Biochemist: The target is a nicotinamide-nucleotide amidohydrolase family protein from Sphingobacterium sp.
Target sequence: MELNKEIIQSIGKLLDKKTVATAESVTAGLLQFMLSQILNASDNFRGGITAYTLDEKVNLLGIDEGEARKCDCVSSQIAEDMALQASHFFNTDFGIGVTGYATPVKESDFQLYAHFAISYKMQIIVSEKAELQPALIGSRAQQEYTEIIARTFEKMLEYKKDTL
Starting minibinder, 90 residues: MKLTAEDLIEILKKFNPDGVKKLGEDKVEWRSNFADGFTLILEIKNGKVFIYPADPSLDFEGQRRMNFKFFLKLHRVARRKGALLVFIDN

Here is the predicted structure of the unmutated complex.
């Protein structure tokens, strides 16, 4: 698996001294892996949690069970909660949350999509849906979600660099 | 599906019923009963809830971290009604 080194190092430079943490489901730790590639990553990346199932989202991340069951753990609200929980748990400036589908299933109406969110100072600043072509399944979907999130984070940091 | 001051009052009363005061059609004051004690102003405008402390010297980011459960529930209520929270830091 190959990650875009230029975007990763740009994220590190734009973060400067600010910190980030992740809460992942579908990406299975790939956001953590990506952020660990930043030069001097311990200055910025504080850690992450992969909560792959409903029980782990509830027990580890305090996600509301009723809300999670309504959407099969996949909605903008769940991703936003995960981003806030990550930032809270690791005490970071930024939190990134992601939940979605890497295989076509009945619950997704056989579509590949993920919701992801970015928080800053315990406030949601990005909340988006990433939709993939149906043929991009499994690890290819996971990599593509990771790349979309990385590009979105870098673009947001660049756009807001004077106000962060 | 539009967030109202009454929706905010309902959730704020669950945390401190004695601290809620409606200041106007789309404006609510809420005094916390948390250990540090603080007062928030919540203003509804254009699908957003602008939230700021009555005392501008408050470490509002610190309060959002310390009282995470409260602010997370407030976020959930607002988002169910299609509104975004906008925290105004000093």
């Amino acid at each position: 698996m190959e990650l875009n080194k230029e975007i990763i190092q740009s994220i590190g430079k734009l973060l400067d001294k600010k910190t980030v943490a992740t809460a992942e489901s579908v990406t299975a730790g790939l956001l953590q892996f990506m952020l660990s590639q930043i030069l001097n990553a311990s200055d910025n990346f504080r850690g992450g949690i992969t909560a792959y199932t409903l029980d782990e989202k509830v027990n580890l991340l305090g996600i509301d069970e009723g809300e999670a069951r309504k959407c099969d753990c996949v909605s903008s609200q769940i991703a936003e909660d995960m981003a806030l929980q990550a930032s809270h748990f690791f005490n970071t400036d930024f939190g990134i949350g992601v939940t979605g589908y890497a295989t076509p299933v009945k619950e997704s109406d056989f579509q590949l999509y993920a919701h992801f969110a970015i928080s800053y100072k315990m406030q949601i600043i990005v909340s988006e849906k990433a939709e993939l072509q149906p043929a991009l399944i499994g690890s290819r979907a996971q990599q593509e979600y990771t790349e979309i999130i990385a590009r979105t984070f870098e673009k947001m940091l660049e756009y807001k660099k004077d106000t962060l | 599906m539009k967030l109202t001051a009454e929706d905010l009052i309902e959730i704020l009363k669950k945390f401190n019923p004695d601290g809620v005061k409606k200041l106007g059609e789309d404006k609510v004051e809420w005094r916390s009963n948390f250990a540090d004690g603080f007062t928030l102003i919540l203003e509804i405008k254009n699908g957003k809830v602008f939230i700021y402390p009555a005392d501008p010297s408050l470490d509002f980011e610190g309060q959002r971290r310390m009282n995470f459960k409260f602010f997370l529930k407030l976020h959930r209520v607002a988002r169910r009604k299609g509104a975004l929270l906008v925290f105004i830091d000093n």
Structures and binding changes alike come from a computational model that scores predicted interfaces, and nothing here is measured. Take K27->L first, on strand 2 of the binder. What does it do to affinity for the target?

Structural biologist: It leaves predicted affinity unchanged. K27 has no steady contact with the target, and L27 has none either. Swapping a charged side chain for a greasy one probably matters little here because the position sits away from the interface. The starting design remains the reference, with K27 in place.

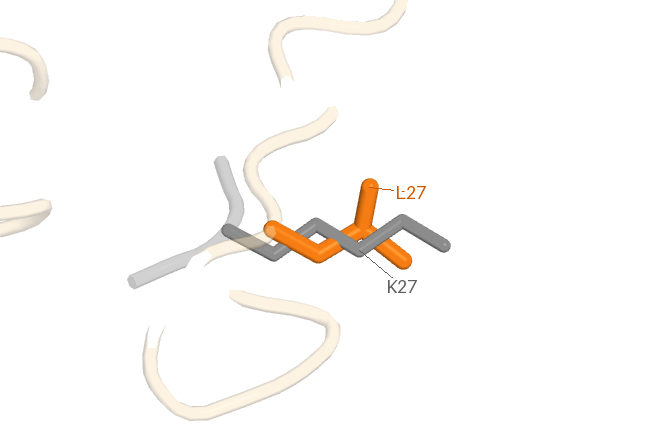
K27->L in close-up, old side chain gray and new one orange, with no target residue close enough to be drawn in blue. Each close-up shows one of several predicted models, with close polar atoms joined by dashes; the description keeps to bonds found in a majority of the models.

Biochemist: Now H75->R, on the binder's helix 3. Where does that variant stand relative to the reference?

Structural biologist: Ahead of the reference, by prediction. H75 hydrogen-bonds to the target's E80 and packs against E80, L84 and I124. R75 gives up the I124 contact, keeps L84, and forms salt bridges with both E80 and D81. A full positive charge facing two acids is the likely reason for the gain. R75 is carried forward into the new reference.

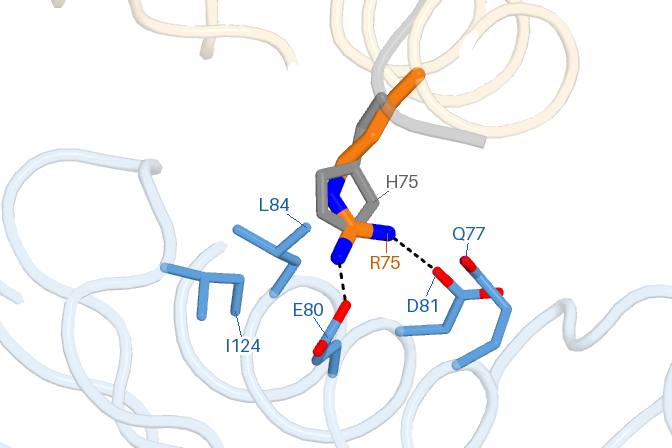
H75->R in close-up, with target residues Q77, E80, D81, L84 and I124.

Biochemist: Next, three mutations together: E61->D and R65->K on helix 2, and F68->V on helix 3. What do they do to binding?

Structural biologist: They impair it, and the predicted loss is large. In the reference, E61 packs against the target's K121. R65 hydrogen-bonds to N91 and to the backbone of T92, and rests on M122. F68 packs against L84, Q85, H88 and M122. For the triple variant the model finds no placement it trusts, so there are no new contacts to read. Valine is smaller than phenylalanine and not aromatic, which may contribute, but the three changes can't be separated. The reference stays as it was.

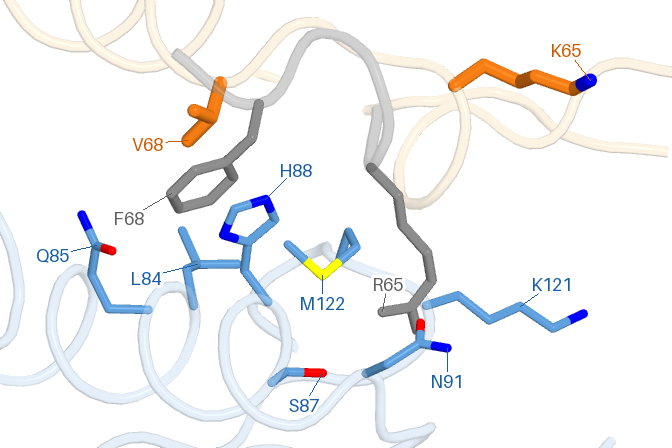
F68->V and R65->K, laid onto the earlier design's pose, near target residues L84, Q85, S87, H88, N91, K121 and M122.

Biochemist: Then F68->N + R76->L + R79->K, all on helix 3. Does this variant bind the target less well than the reference?

Structural biologist: Yes, much less well, according to the model. F68 has the packing I just described. R76 pairs with the target's D81, hydrogen-bonds to the backbone of G62 and packs against D64. R79 pairs with E80, hydrogen-bonds to S76 and packs against Q77. With all three replaced, the predicted pose is no longer dependable. Two of the changes remove an aromatic ring and a charge, so losses at both places are plausible, though no single mutation can be blamed. None is kept.

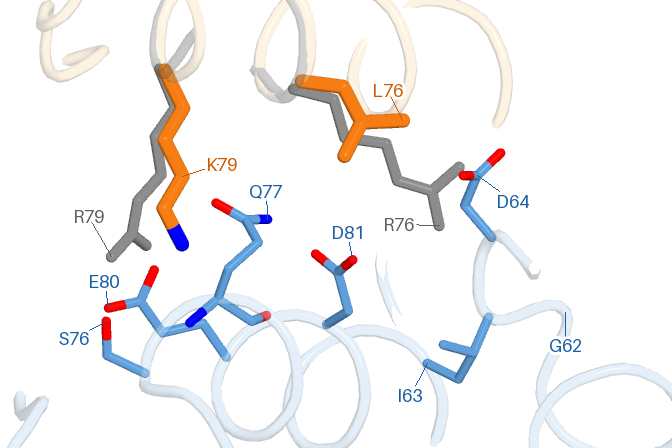
R76->L and R79->K, laid onto the earlier design's pose, near target residues G62, I63, D64, S76, Q77, E80 and D81.

Biochemist: Let's isolate position 79, then. Does R79->Y favour or disfavour binding?

Structural biologist: It disfavours binding, with a large predicted drop. This is a single change, so the effect belongs to position 79. R79 offers a positive charge to the target's E80, along with its contacts to S76 and Q77. Tyrosine is neutral and can't replace that salt bridge, which is probably much of the problem. The model can't place this variant reliably, so what Y79 itself would touch is unknown. R79 stays.

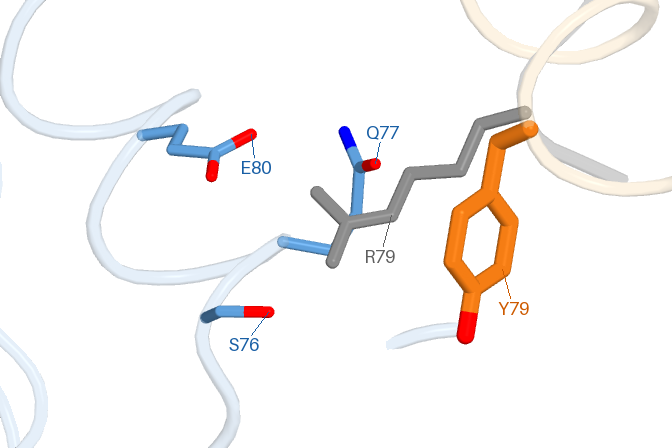
R79->Y, laid onto the earlier design's pose, near target residues S76, Q77 and E80.

Biochemist: Suppose the aromatic ring on helix 3 is kept but gains a hydroxyl: F68->Y. What happens to affinity?

Structural biologist: The model predicts that it falls, by a plain margin rather than a collapse. The contacts don't explain why. Y68 still packs against the target's L84, Q85, H88 and M122, and it adds hydrogen bonds to Q85, both side chain and backbone. The binder's R65 also gains one to the backbone of S87. On paper that looks richer, yet the variant scores lower. An added hydrogen bond is no guarantee of a better interface. F68 stays in the reference.

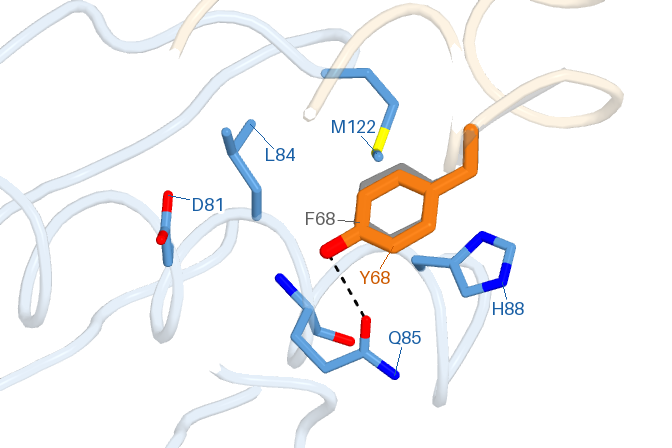
F68->Y in close-up, with target residues D81, L84, Q85, H88 and M122.

Biochemist: Back to position 75, now with the charge reversed: R75->E. Where does it stand relative to the reference?

Structural biologist: Far behind it, by prediction. R75 has salt bridges to the target's E80 and D81 and packs against L84. E75 keeps only a marginal touch on L84, and the neighbouring R76 loses its hydrogen bond to the backbone of G62. An acid facing two acids should be repelled, which fits both this loss and the earlier gain from arginine. R75 remains.

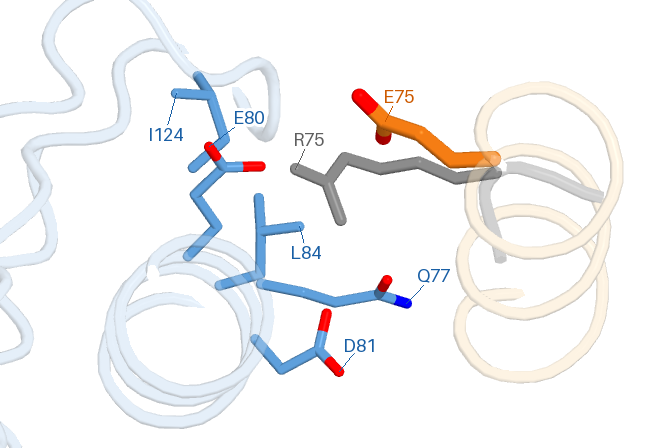
R75->E in close-up, with target residues Q77, E80, D81, L84 and I124.

Biochemist: Another trio: R65->Y + F68->R + R76->W. What does it do to binding?

Structural biologist: It impairs binding severely in the model, which gives no trustworthy pose. The variant removes R65's hydrogen bonds to N91 and the T92 backbone, F68's packing, and R76's salt bridge with D81. One likely factor is that tryptophan carries no charge to offer D81, but the combination hides each mutation's share. The reference is unchanged.

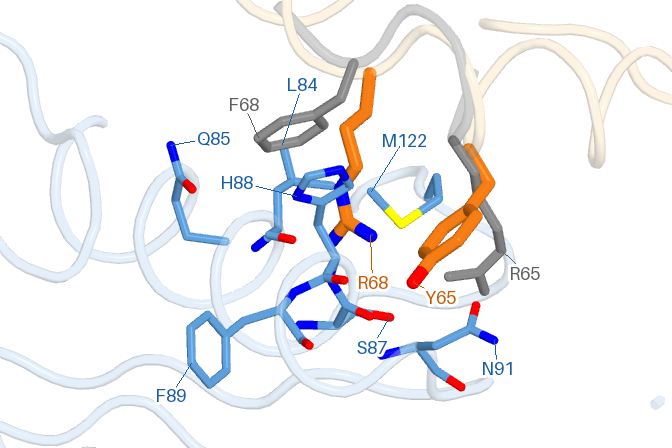
F68->R and R65->Y, laid onto the earlier design's pose, near target residues L84, Q85, S87, H88, F89, N91 and M122.

Biochemist: And E61->R + F68->Y + F87->Y, which reaches from helix 2 through helix 3 to strand 5? Does it bind less well than the reference?

Structural biologist: Yes, far less well, as predicted. E61 packs against the target's K121, and F87 packs against Q123 while its backbone hydrogen-bonds to the same residue. The model has no firm pose for the variant. F68->Y alone gives a smaller predicted loss, so the rest seems to come from the other two mutations or from the combination. R61 would bring a positive charge towards K121, a possible source of repulsion. All three original residues stay.

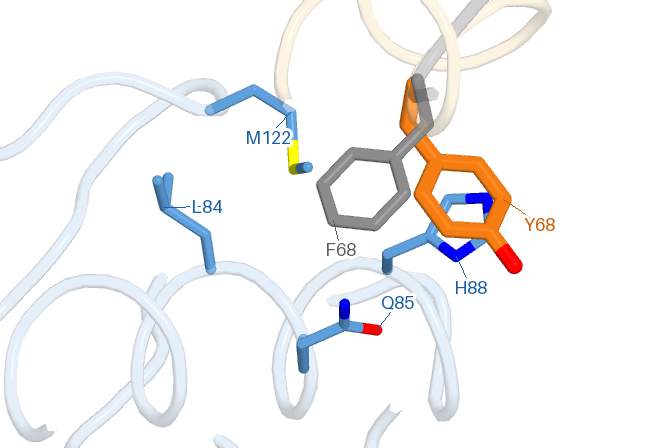
F68->Y, laid onto the earlier design's pose, near target residues L84, Q85, H88 and M122.

Biochemist: What about R65->Y + F68->Y + R79->M? Does that favour or disfavour binding?

Structural biologist: It disfavours binding, again by a large predicted margin and without a settled pose. Methionine, like the tyrosine tried earlier at 79, has no charge to pair with the target's E80, so that loss probably contributes. F68->Y is also unfavourable by itself. What R65->Y adds can't be told from this set. Nothing carries forward.

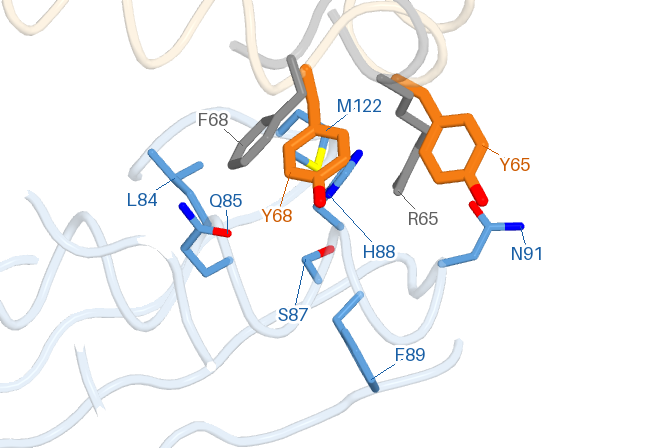
F68->Y and R65->Y, laid onto the earlier design's pose, near target residues L84, Q85, S87, H88, F89, N91 and M122.

Biochemist: Then test position 65 by itself, with R65->G on helix 2. What does that do to affinity?

Structural biologist: It lowers predicted affinity sharply, and here the effect can be assigned to one residue. R65 hydrogen-bonds to the target's N91 and to the backbone of T92, and it packs against M122. Glycine has no side chain with which to do any of that, which is the likely reason the modelled interface loses its definition. R65 stays.

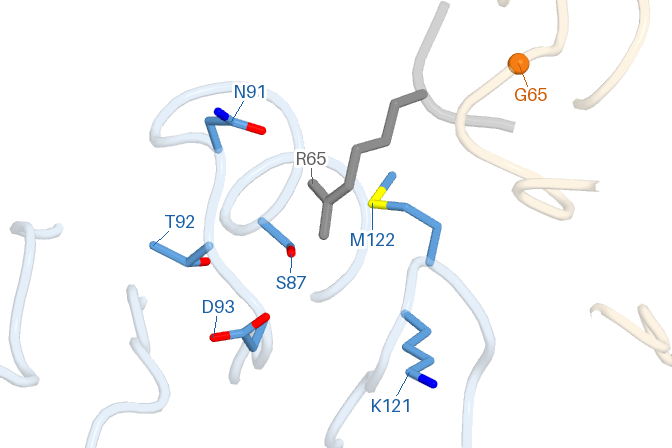
R65->G, laid onto the earlier design's pose, near target residues S87, N91, T92, D93, K121 and M122.

Biochemist: Position 76 has only been changed in groups so far. Where does R76->E alone stand relative to the reference?

Structural biologist: Far behind, the model says. R76 pairs with the target's D81, hydrogen-bonds to the backbone of G62 and packs against D64. E76 loses all of this and ends up close to D64 and E67, both acids like itself. Repulsion between like charges is the natural inference. R76 is retained.

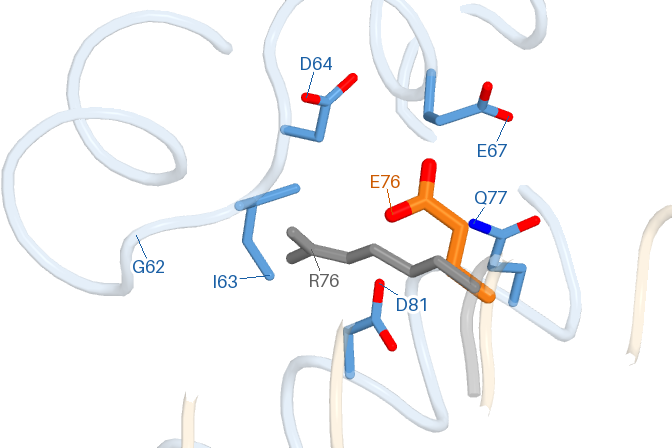
R76->E in close-up, with target residues G62, I63, D64, E67, Q77 and D81.

Biochemist: And F68->K, a single change at the helix 3 aromatic?

Structural biologist: It impairs binding, with a large predicted loss. F68 packs against the target's L84, Q85, H88 and M122, and lysine replaces that ring with a flexible, charged chain. It is probably a poor substitute beside L84 and M122, though the model gives no secure pose in which to check. F68 stays.

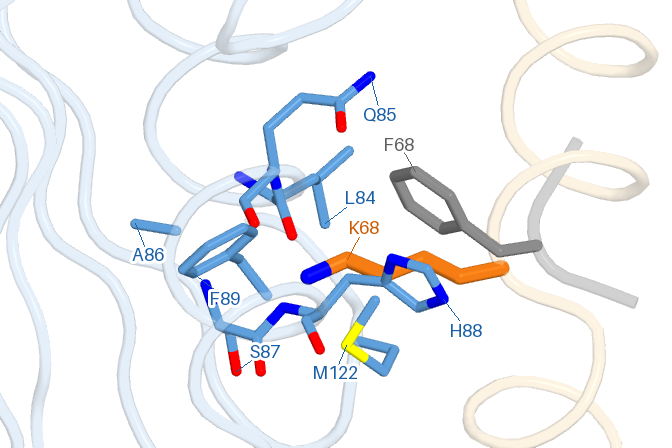
F68->K, laid onto the earlier design's pose, near target residues L84, Q85, A86, S87, H88, F89 and M122.

Biochemist: Returning to 76, does R76->H bind the target less well than the reference?

Structural biologist: No, just as well, by prediction. H76 gives up the contacts with G62 and D64, but it packs against the target's Q77 and D81 and hydrogen-bonds to D81. R65 also picks up a hydrogen bond to the backbone of S87. Keeping a polar link to D81 may be what offsets the lost salt bridge. With no gain, R76 stays in the reference.

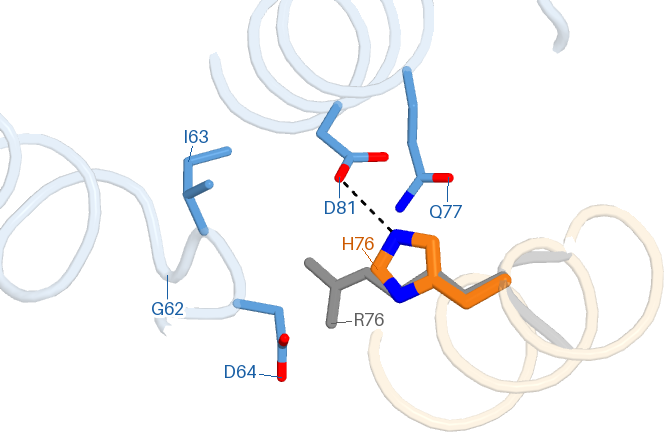
R76->H in close-up, with target residues G62, I63, D64, Q77 and D81.

Biochemist: Now a neutral, polar side chain there: R76->Q. Does it favour binding?

Structural biologist: It does, by a plain predicted margin. Q76 keeps the hydrogen bond to the backbone of G62 and the packing against D64, and it exchanges the salt bridge with D81 for a hydrogen bond. The binder's L72 now packs against G62 and D81, which may help. R65 also gains its bond to the S87 backbone, but the histidine variant had that too without improving. Q76 joins R75 in the new reference.

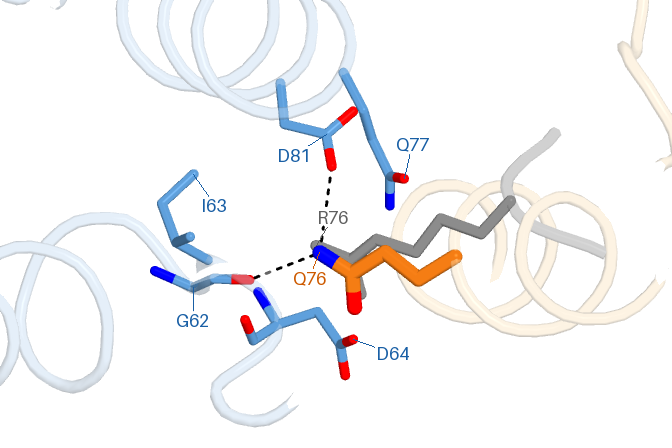
R76->Q in close-up, with target residues G62, I63, D64, Q77 and D81.

Biochemist: Next, G47->K in a loop, P53->L on strand 4 and L84->R on strand 5, all together. What do they do to affinity?

Structural biologist: They raise it, by a plain margin in the model. Neither K47 nor L53 has a steady target contact, and nor did the residues they replace. L84 of the binder had none either, but R84 forms a salt bridge with the target's E80. Meanwhile R79 moves its pairing from E80 to E67 and D81. The extra positive charge among these acids is a likely contributor, but no variant isolates it. All three mutations are carried forward.

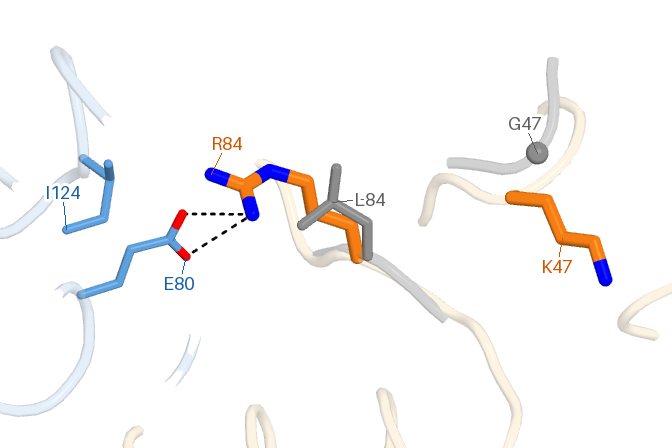
L84->R and G47->K in close-up, with target residues E80 and I124.

Biochemist: Which design is best overall, and how does it compare with the start?

Structural biologist: This last one, carrying G47->K, P53->L, H75->R, R76->Q and L84->R. It is predicted to bind far better than the starting design, with a confident modelled interface.
Final sequence: MKLTAEDLIEILKKFNPDGVKKLGEDKVEWRSNFADGFTLILEIKNKKVFIYLADPSLDFEGQRRMNFKFFLKLRQVARRKGARLVFIDN

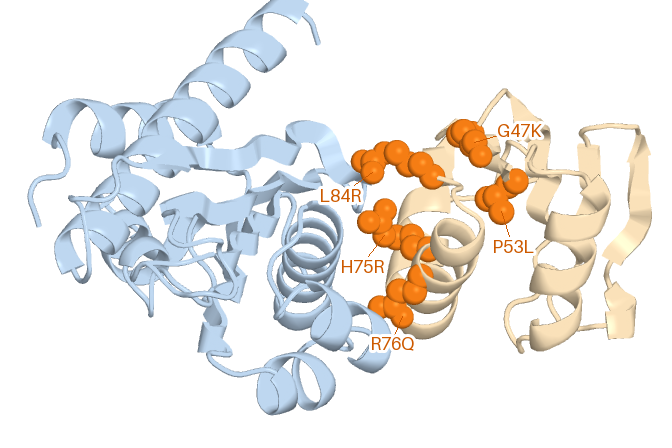
The whole final complex, target pale blue and binder pale orange, with the side chains that differ from the start as orange spheres.

Biochemist: So what does this target want from a binder?

Structural biologist: The predictions favor a helix that brings positive charge to the target's acidic patch, E67, E80 and D81, beside an aromatic anchor. At 75, arginine outranks histidine, and glutamate is strongly disfavoured. At 79, keep arginine: tyrosine alone is costly, while lysine and methionine were tried only in groups.

More charge isn't always better, though. At 76, neutral glutamine is favoured over arginine, histidine matches arginine, and glutamate should be avoided.

At 68, keep phenylalanine. Tyrosine is worse despite its extra hydrogen bonds, and lysine is much worse. At 65, keep a long side chain that can hydrogen-bond around S87 and T92. Arginine does this and glycine fails badly, while lysine and tyrosine were never tested alone there.

Arginine at 84 looks promising, but it arrived with two other changes. E61 and F87 were altered only in a losing group, so their own weight is unclear. Position 27, away from the interface, seems tolerant. Whether any of these designs really binds remains unknown.